# Mutational analysis of a nanobody designed against a bacterial YraN family protein

The target was a bacterial protein of the YraN family, and the sequence used may represent a single domain of it.

Target sequence: MFWNKKAQGGSLKAGQWGESQALQYLTRSGYTIITTNYRKRYGEIDIIAQIDELLVFIEVKYRTRQDYGSALEAVDWRKQQRICKVALAYLQSHNCGDCSARFDVIAVYPAEGRGILQQEARIEHIENAFDFCL

The site comprised one face of a helix, neighbouring strands and loops, and residues near the C-terminus. The binder was a nanobody (VHH), numbered sequentially along its chain rather than by an antibody convention.

Starting design: QVQLVESGGGLVQPGGSLRLSCAASGFLFSDSLMGWYRQAPGKQRELVARFIGGGIIIYADSVKGRFTISGDNAKNTVYLQMNSLKPEDTAVYYCNALRITRGGGFRLSFYWGQGTQVTVSS

A model of the two together, with the target as the first chain:
Amino acid sequence: MFWNKKAQGGSLKAGQWGESQALQYLTRSGYTIITTNYRKRYGEIDIIAQIDELLVFIEVKYRTRQDYGSALEAVDWRKQQRICKVALAYLQSHNCGDCSARFDVIAVYPAEGRGILQQEARIEHIENAFDFCL
Amino acid sequence: QVQLVESGGGLVQPGGSLRLSCAASGFLFSDSLMGWYRQAPGKQRELVARFIGGGIIIYADSVKGRFTISGDNAKNTVYLQMNSLKPEDTAVYYCNALRITRGGGFRLSFYWGQGTQVTVSS
Repeated sequence: MFWNKKAQGGSLKAGQWGESQALQYLTRSGYTIITTNYRKRYGEIDIIAQIDELLVFIEVKYRTRQDYGSALEAVDWRKQQRICKVALAYLQSHNCGDCSARFDVIAVYPAEGRGILQQEARIEHIENAFDFCL
Repeated sequence: QVQLVESGGGLVQPGGSLRLSCAASGFLFSDSLMGWYRQAPGKQRELVARFIGGGIIIYADSVKGRFTISGDNAKNTVYLQMNSLKPEDTAVYYCNALRITRGGGFRLSFYWGQGTQVTVSS
């Protein structure tokens, strides 16, 4: 249950472990984090980041060992449409006159093992997970 | 060269109607998602109405039921029918075209017109 909670808007620290792991992964991978939990009435985007001149809209999925084989499962069509609407709103608000972007999925798996030997989550990063669908 | 030219603005009394037109040139209207925005003095530019693909239209809450966006592909023109106009509708109205290029991600390009003034006053 705790693993499925998302950080609340306005939180001063990451509210969910999975999102924190995704942010650490992205930072180590050379991404600049622009914002987290960007919300509109019709949807939200978990992480907006940038690498070079490319904007990346990121959905974070939390997985258990039972879900291990489904890490590549697509974001459903309704969720894709909501993410696209929110991405469009973001780009319009920031007056991106001409910008390149993509949608990624980061799947976060609990680390295996117990105690202090278990320090990092396993991350699967699916670039270009779905196309702009509006 | 991409150009968007708005027309149809003017002075109208409260309760009146206006129809704005935006003619597009330099690209095919059918390859773009068209919209209307407005900016009142001292305020930020805001969405009024736009196509967002798949036959879906978004309207600002403040104009729902009063304004209607429509298009004519043969004329490369988008329209904004504005009925039951109120003083708070006074603004410069801008046409906007959004082009989307896909492949290995996507690219969004926004094009803006010069604007047309709409004034609603007694």

In the starting design, the binder's third hypervariable loop (CDR3) ran alongside target residues Gly97 to Ala101, pairing with them through backbone hydrogen bonds. Each mutant was made from the best design so far and compared with it. However plausible, all structures and binding effects described here were computed, not measured.

## 1. G105V+F110S

Applied to the starting design, G105V+F110S was predicted to be neutral for binding, and neither mutation was kept. In CDR3, Val105 rested against target Leu54, replacing the glycine's backbone hydrogen bond to target Asn128. Phe110 had covered target Leu88, Leu91, Gln92 and Cys96, whereas the small, polar serine touched only Gly97 and preserved the backbone bond to it. Binder Leu98 gained contact with target Gln92, which may have offset part of the loss.

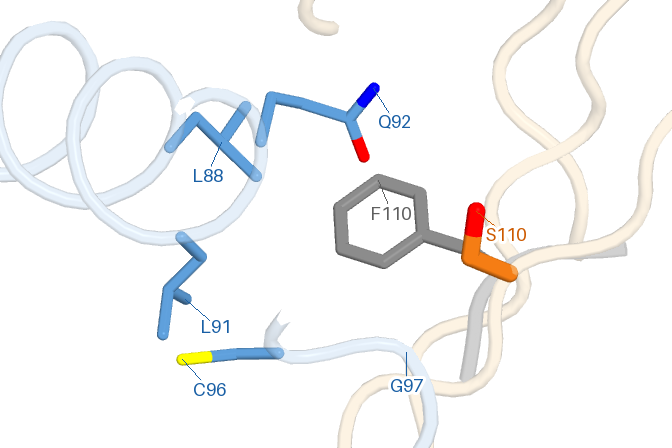
F110S beside target Leu88, Leu91, Gln92, Cys96 and Gly97, with the old side chain in gray, the new one in orange and target residues in blue. Dashes in these pictures mark polar contacts in a single prediction; the text counts only contacts that most of the models share.

## 2. I52Y+G105K

The I52Y+G105K mutant showed neither gain nor loss in predicted binding and was set aside. In CDR2, Ile52 had lain against target Lys85, while the larger tyrosine reached Leu88 and Leu134. Binder Lys105, like valine before it, traded the bond to target Asn128 for contact with Leu54. Both positions appeared to exchange one contact for another of similar value.

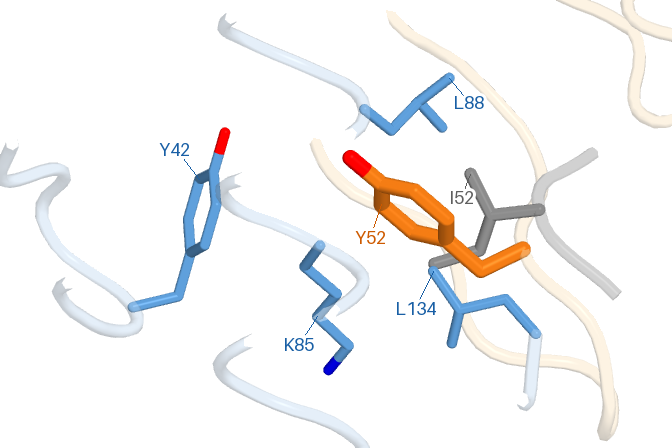
I52Y with target Tyr42, Lys85, Leu88 and Leu134.

## 3. R50I

In the R50I mutant, modelled binding was about as strong as in the best design so far, which remained unchanged. Arg50 of CDR2 had only grazed target Gln92, and isoleucine made no lasting contact. The arginine therefore seemed to contribute little at this stage.

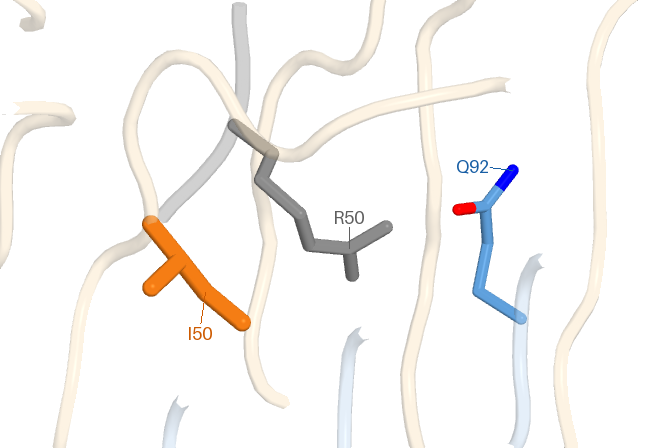
R50I near target Gln92.

## 4. R102L+G105R+L108S

Given R102L+G105R+L108S, the binder was expected to bind less well, and the mutant was discarded. No reliable pose emerged, so only the former contacts of these CDR3 residues could be examined. Binder Arg102 had donated hydrogen bonds to the backbone of target Phe132 and Leu134, which a leucine side chain cannot do. Serine offered little of the nonpolar surface that Leu108 had placed against target Leu91, and Gly105 had bonded to target Asn128. Any of the mutations could have been responsible.

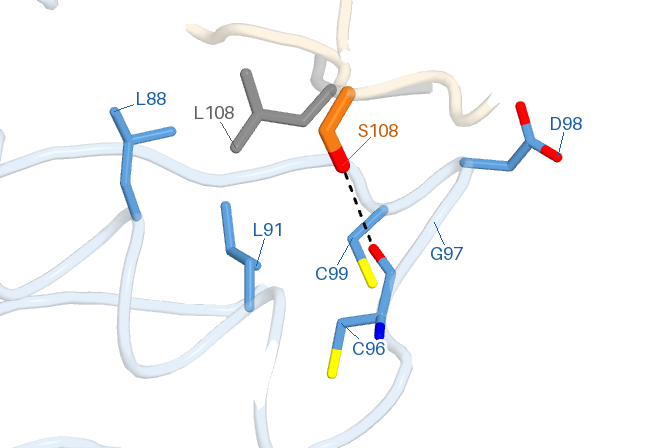
L108S with target Leu88, Leu91 and Cys96 to Cys99.

## 5. F106I

According to the predictions, F106I likely diminished binding, and it was not retained. Binder Phe106 had occupied a largely hydrophobic pocket formed by target Phe57, Ala101, Arg102, Phe103 and Phe132, while pairing with the Ala101 backbone. The mutant could not be placed on the target with confidence. Because isoleucine is also hydrophobic, the result suggested that the size and flat shape of the ring mattered.

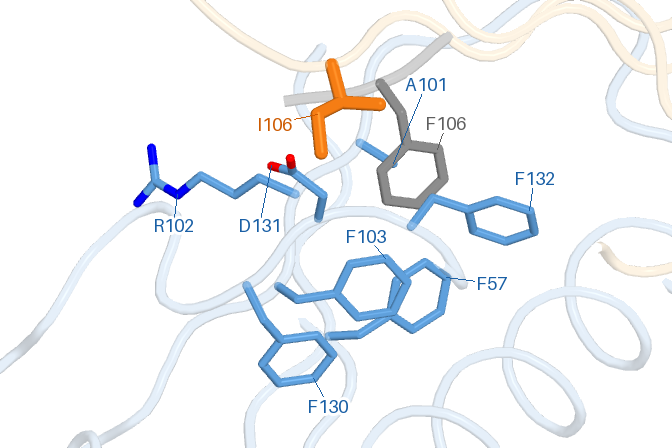
F106I with target Phe57, Ala101 to Phe103 and Phe130 to Phe132.

## 6. L98R+G104N

L98R+G104N was predicted to be detrimental to binding and was rejected. In CDR3, Leu98 had rested on Leu88 of the target helix, while Gly104 scarcely reached target Asn128. The mutant had no dependable pose. Placing a charged arginine against a leucine was a plausible cause, although that mutation was not tested alone.

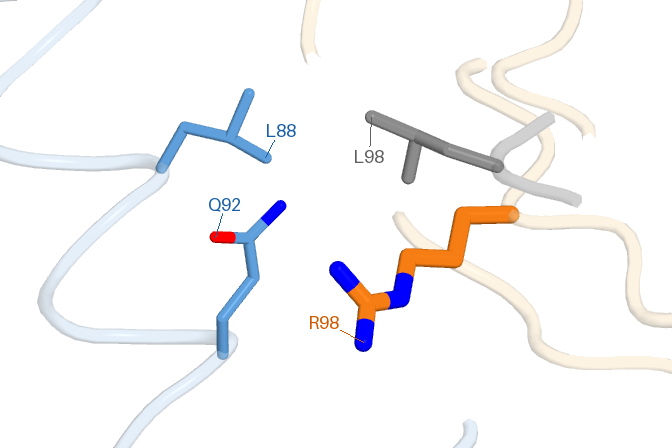
L98R near target Leu88 and Gln92.

## 7. G105S+F106Y+F110Y

The G105S+F106Y+F110Y mutant was dropped, with weaker predicted binding. Its position on the target was uncertain, leaving the fate of the bond between binder Gly105 and target Asn128 unknown. Both tyrosines added a hydroxyl to a ring that had occupied mostly nonpolar surroundings: the pocket for Phe106 and the target helix for Phe110. Burying a hydroxyl without a partner is costly and could explain the result, but the three effects were not separated.

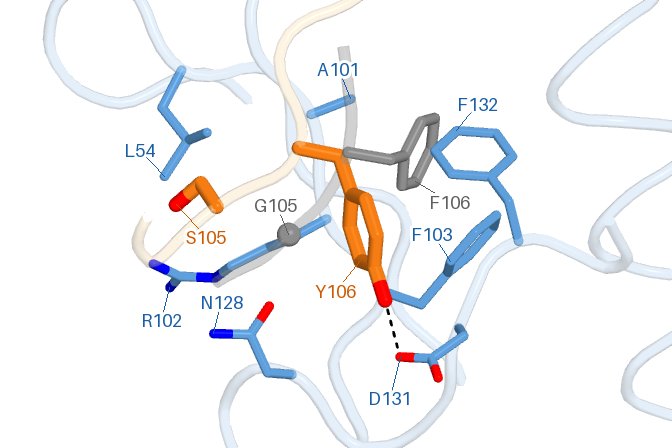
F106Y+G105S with target Leu54, Ala101 to Phe103, Asn128, Asp131 and Phe132.

## 8. I100V+L108F

In the I100V+L108F mutant, computed binding was weaker than in the best design so far, and neither mutation was adopted. In CDR3, Ile100 had contacted target Phe132, and Leu108 had contacted Leu91 while pairing with the Cys99 backbone. No trustworthy pose was obtained. Valine may have been too short at the first position, or phenylalanine too bulky at the second.

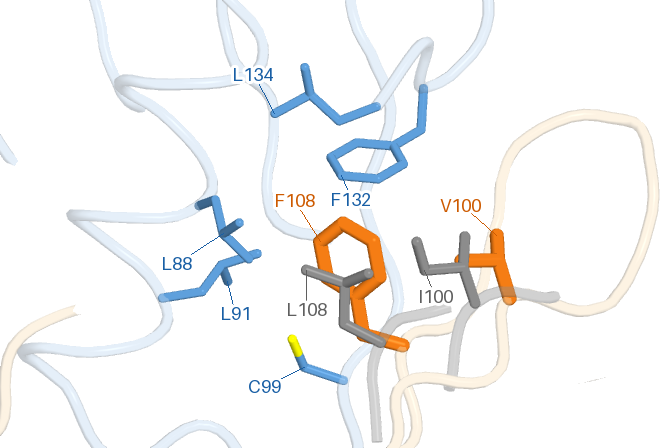
L108F+I100V with target Leu88, Leu91, Cys99, Phe132 and Leu134.

## 9. I100W+G104N+S109D

With I100W+G104N+S109D, the binder was expected to bind much as before, and the starting design was retained. Trp100 kept the contact with target Phe132 and extended to Leu134, while binder Leu33, Ile52 and Leu108 gained contacts with target Leu134, Tyr42 and Phe132, respectively.

This added packing may have balanced polar losses. Binder Ser109 had hydrogen-bonded to target Asp98, whereas the like-charged Asp109 merely brushed Gly97. Binder Arg102 and Gly105 also lost their hydrogen bonds. Asn104 made no persistent contact, and its tolerance here pointed toward L98R as the liability in mutant 6.

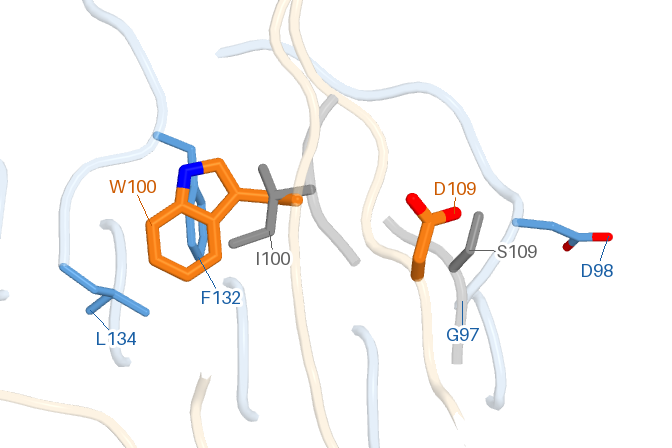
I100W+S109D with target Gly97, Asp98, Phe132 and Leu134.

## 10. F110L

The modelling indicated that F110L likely had little effect on binding, and it was not carried forward. Leucine gave up the ring's contacts with target Leu88, Leu91, Gln92 and Cys96, but lay against Gly97 and kept the backbone bond to it. Binder Arg50 came into contact with target Gln92. As in mutant 1, the ring appeared dispensable in the starting design.

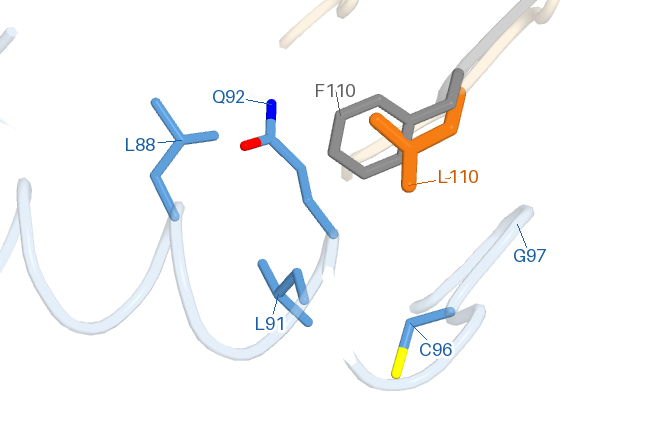
F110L with target Leu88, Leu91, Gln92, Cys96 and Gly97.

## 11. L108V

Applied alone, L108V was predicted to be beneficial for binding, and this mutant became the best design so far. Valine, like leucine, contacted target Leu91 and paired with the Cys99 backbone, so the contacts did not explain the gain. One possibility was that valine, whose β-branched side chain favors an extended backbone, steadied this strand-like stretch of CDR3.

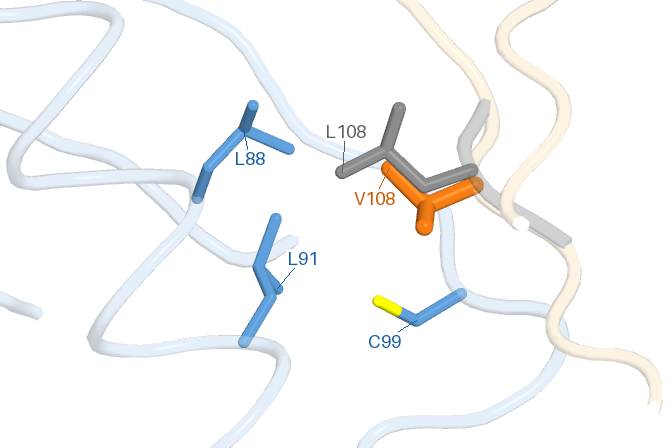
L108V with target Leu88, Leu91 and Cys99.

## 12. G104A+V108F+S109T

The G104A+V108F+S109T mutant bound less well in the predictions and was dropped. Ala104 remained at the fringe of target Asn128, and Thr109 preserved the serine's hydrogen bond to target Asp98. Phe108 kept the valine's contacts and added packing against target Cys99 and Phe132, but binder Phe106 lost touch with target Phe57. The extra ring may have crowded Phe106 in its pocket. This was consistent with mutant 8, although neither mutant isolated Phe108.

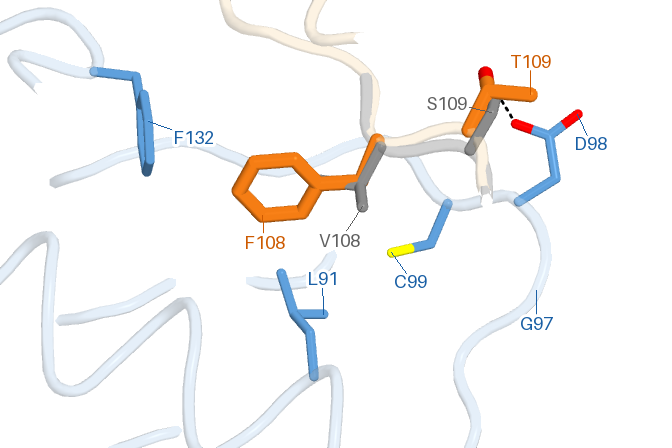
V108F+S109T with target Leu91, Gly97 to Cys99 and Phe132.

## 13. I52S+I57L+I58F

In the I52S+I57L+I58F mutant, predicted binding was stronger than in the best design so far, and all three CDR2 mutations were carried forward. Binder Ile52 had by then contacted target Lys85, Leu88 and Leu134, and Ile58 had contacted Tyr42, but neither replacement held a stable contact. Binder Leu57 just reached target Leu88, where isoleucine had made no regular contact.

Binder Ile56 also left target Lys85, and Phe110 left Gln92, while binder Arg50 formed a hydrogen bond to that glutamine. CDR2 may have settled into a more favorable position, but these mostly lost contacts did not account for the gain, and no single mutation could be credited.

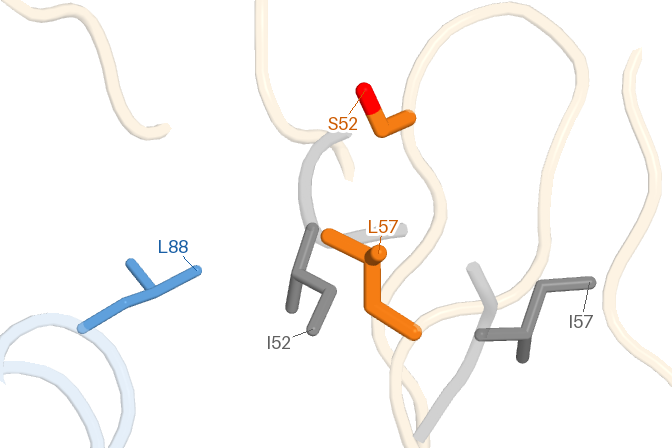
I52S+I57L near target Leu88, with the previous binder superimposed on the new pose.

## 14. G55E+S109R

Given G55E+S109R, the binder was expected to bind better, and this mutant became the best design so far. Position 55 in CDR2 had no sustained target contact as either glycine or glutamate. Binder Ser109 had come to touch target Asp98 only lightly, whereas Arg109 lay against it, and binder Arg107 recovered a salt bridge to the same aspartate that it had made in the starting design.

Binder Phe110 regained contact with target Gln92, and its backbone bonding moved from Asp98 to Gly97. Binder Arg107 lost a hydrogen bond to target Ser100, and Val108 lost packing against Cys99. Additional positive charge beside Asp98 offered a reasonable explanation, although a contribution from Glu55 could not be excluded.

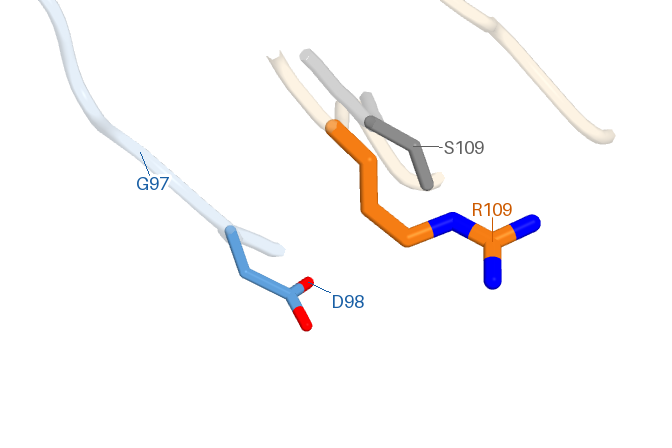
S109R beside target Gly97 and Asp98.

## 15. G105S+F106V+F110T

By the calculations, G105S+F106V+F110T likely diminished binding greatly, and it was rejected. Val106 kept the backbone pairing with target Ala101, but of the pocket residues it packed against only Phe132. Thr110 kept the bond to target Gly97 and added one to Asn95, while losing the ring's packing on Gln92 and Gly97. Ser105, like the glycine, remained peripheral.

Binder Leu47 left target Gln92, Tyr37 gained packing and a hydrogen bond there, and Glu55 formed a salt bridge with target Lys85. The new polar contacts apparently could not compensate for removing both rings.

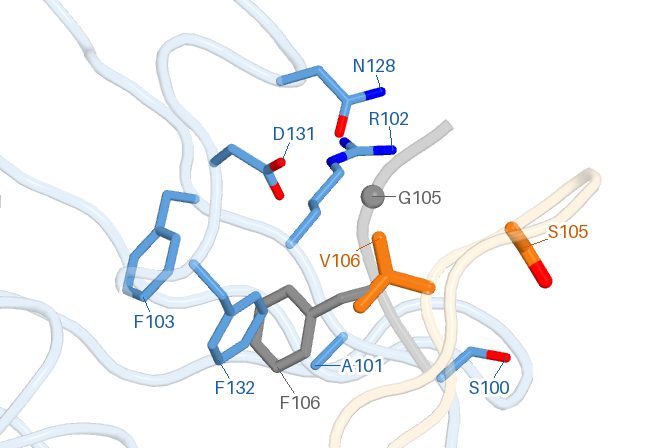
F106V+G105S with target Ser100 to Phe103, Asn128, Asp131 and Phe132.

## 16. F106N

F106N was predicted to be highly detrimental to binding and was discarded. No credible pose was found. A small, polar amide was presumably a poor match for the pocket lined by target Phe57, Phe103 and Phe132. Together with F106I, this single mutation supported a central role for the binder's ring at this position.

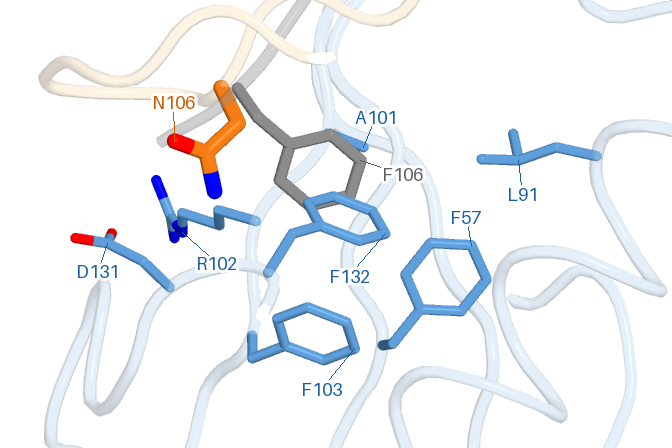
F106N with target Phe57, Leu91, Ala101 to Phe103, Asp131 and Phe132.

## 17. F110L

The F110L mutant, now made in the updated background, had far weaker predicted binding and was dropped. Leucine retained the packing and backbone bond with target Gly97 but lost the ring's contact with Gln92. Framework Leu47 of the binder also lost Gln92, although Tyr37 gained a hydrogen bond to it.

The same mutation had been neutral in mutant 10, so its effect depended on context. The revised interface may have relied more on Phe110 to seat the framework against the helix, but the modest contact changes did not fully explain so large a loss.

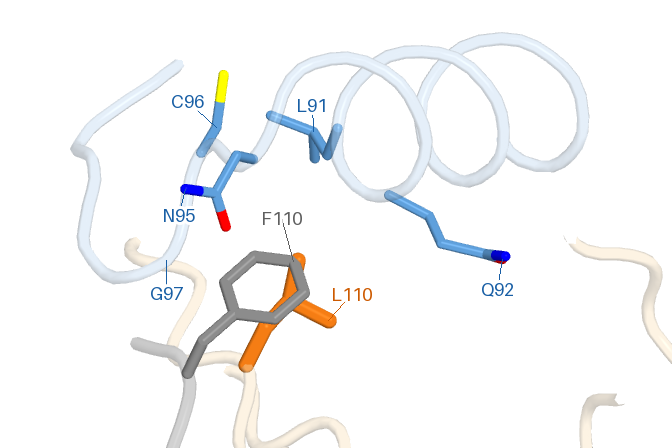
F110L with target Leu91, Gln92 and Asn95 to Gly97.

## 18. R50S+G105R+F106M

In the R50S+G105R+F106M mutant, modelled binding was much weaker than in the best design so far, and the mutations were not kept. Ser50 still hydrogen-bonded to target Gln92. Met106 kept the backbone pairing and most pocket contacts, losing target Arg102, but lacked a rigid aromatic face. Arg105, unlike the glycine, packed on target Leu54 and Ser100 and brought its charge close to target Arg102.

Binder Arg109 lost contact with target Asp98, and Phe110 lost its backbone bond to Gly97. Binder Leu33, Glu55 and Leu57 gained contacts with target Gln92, Lys85 and Tyr42, respectively. Charge repulsion and poorer pocket filling may both have disturbed the CDR3 pairing.

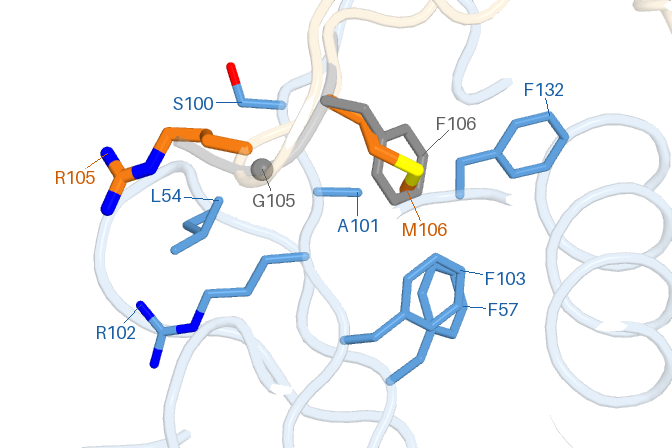
F106M+G105R with target Leu54, Phe57, Ser100 to Phe103 and Phe132.

## Final design and requirements of the site

The best design overall was mutant 14, which carried I52S+G55E+I57L+I58F+L108V+S109R. It was predicted to bind far better than the starting design, with moderate confidence in the modelled interface.

Final design: QVQLVESGGGLVQPGGSLRLSCAASGFLFSDSLMGWYRQAPGKQRELVARFSGGEILFYADSVKGRFTISGDNAKNTVYLQMNSLKPEDTAVYYCNALRITRGGGFRVRFYWGQGTQVTVSS

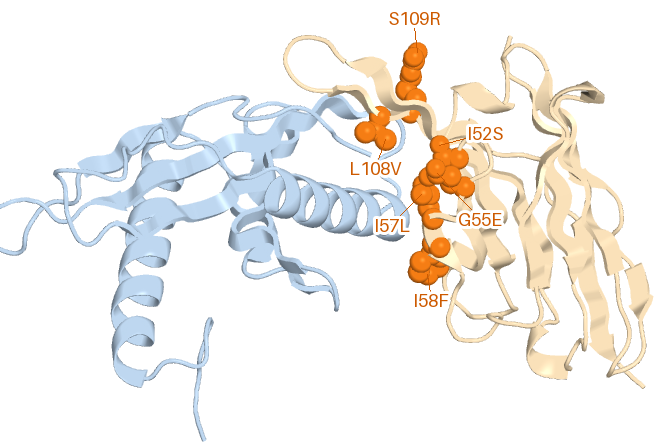
The final complex, with the target in pale blue, the binder in pale orange and side chains that differ from the starting design as orange spheres.

The predictions favored a CDR3 whose residues 106, 108 and 110 paired with the backbone of target Ala101, Cys99 and Gly97. Phenylalanine was preferred at binder position 106, in the pocket lined by target Phe57, Phe103 and Phe132. Compact valine outperformed leucine at 108, and the improved design needed its Phe110 against target Gln92 and Gly97. Arginines at binder positions 107 and 109 suited target Asp98, although the benefit of Arg109 was not isolated.

Around this core, binder Ile100 and Arg102 engaged target Phe132, and Leu33 covered target Leu88. Binder Tyr37, Leu47, Arg50 and Leu98 supplied hydrogen bonds and nonpolar packing around target Gln92. Extensive CDR2 packing did not appear necessary.

The predictions argued most clearly against replacing Phe106, or exchanging Phe110 for leucine in the improved design. Less certainly, because the evidence came from combined mutations, they disfavored a bulky or polar residue at binder position 108 and arginine at 98 or 105.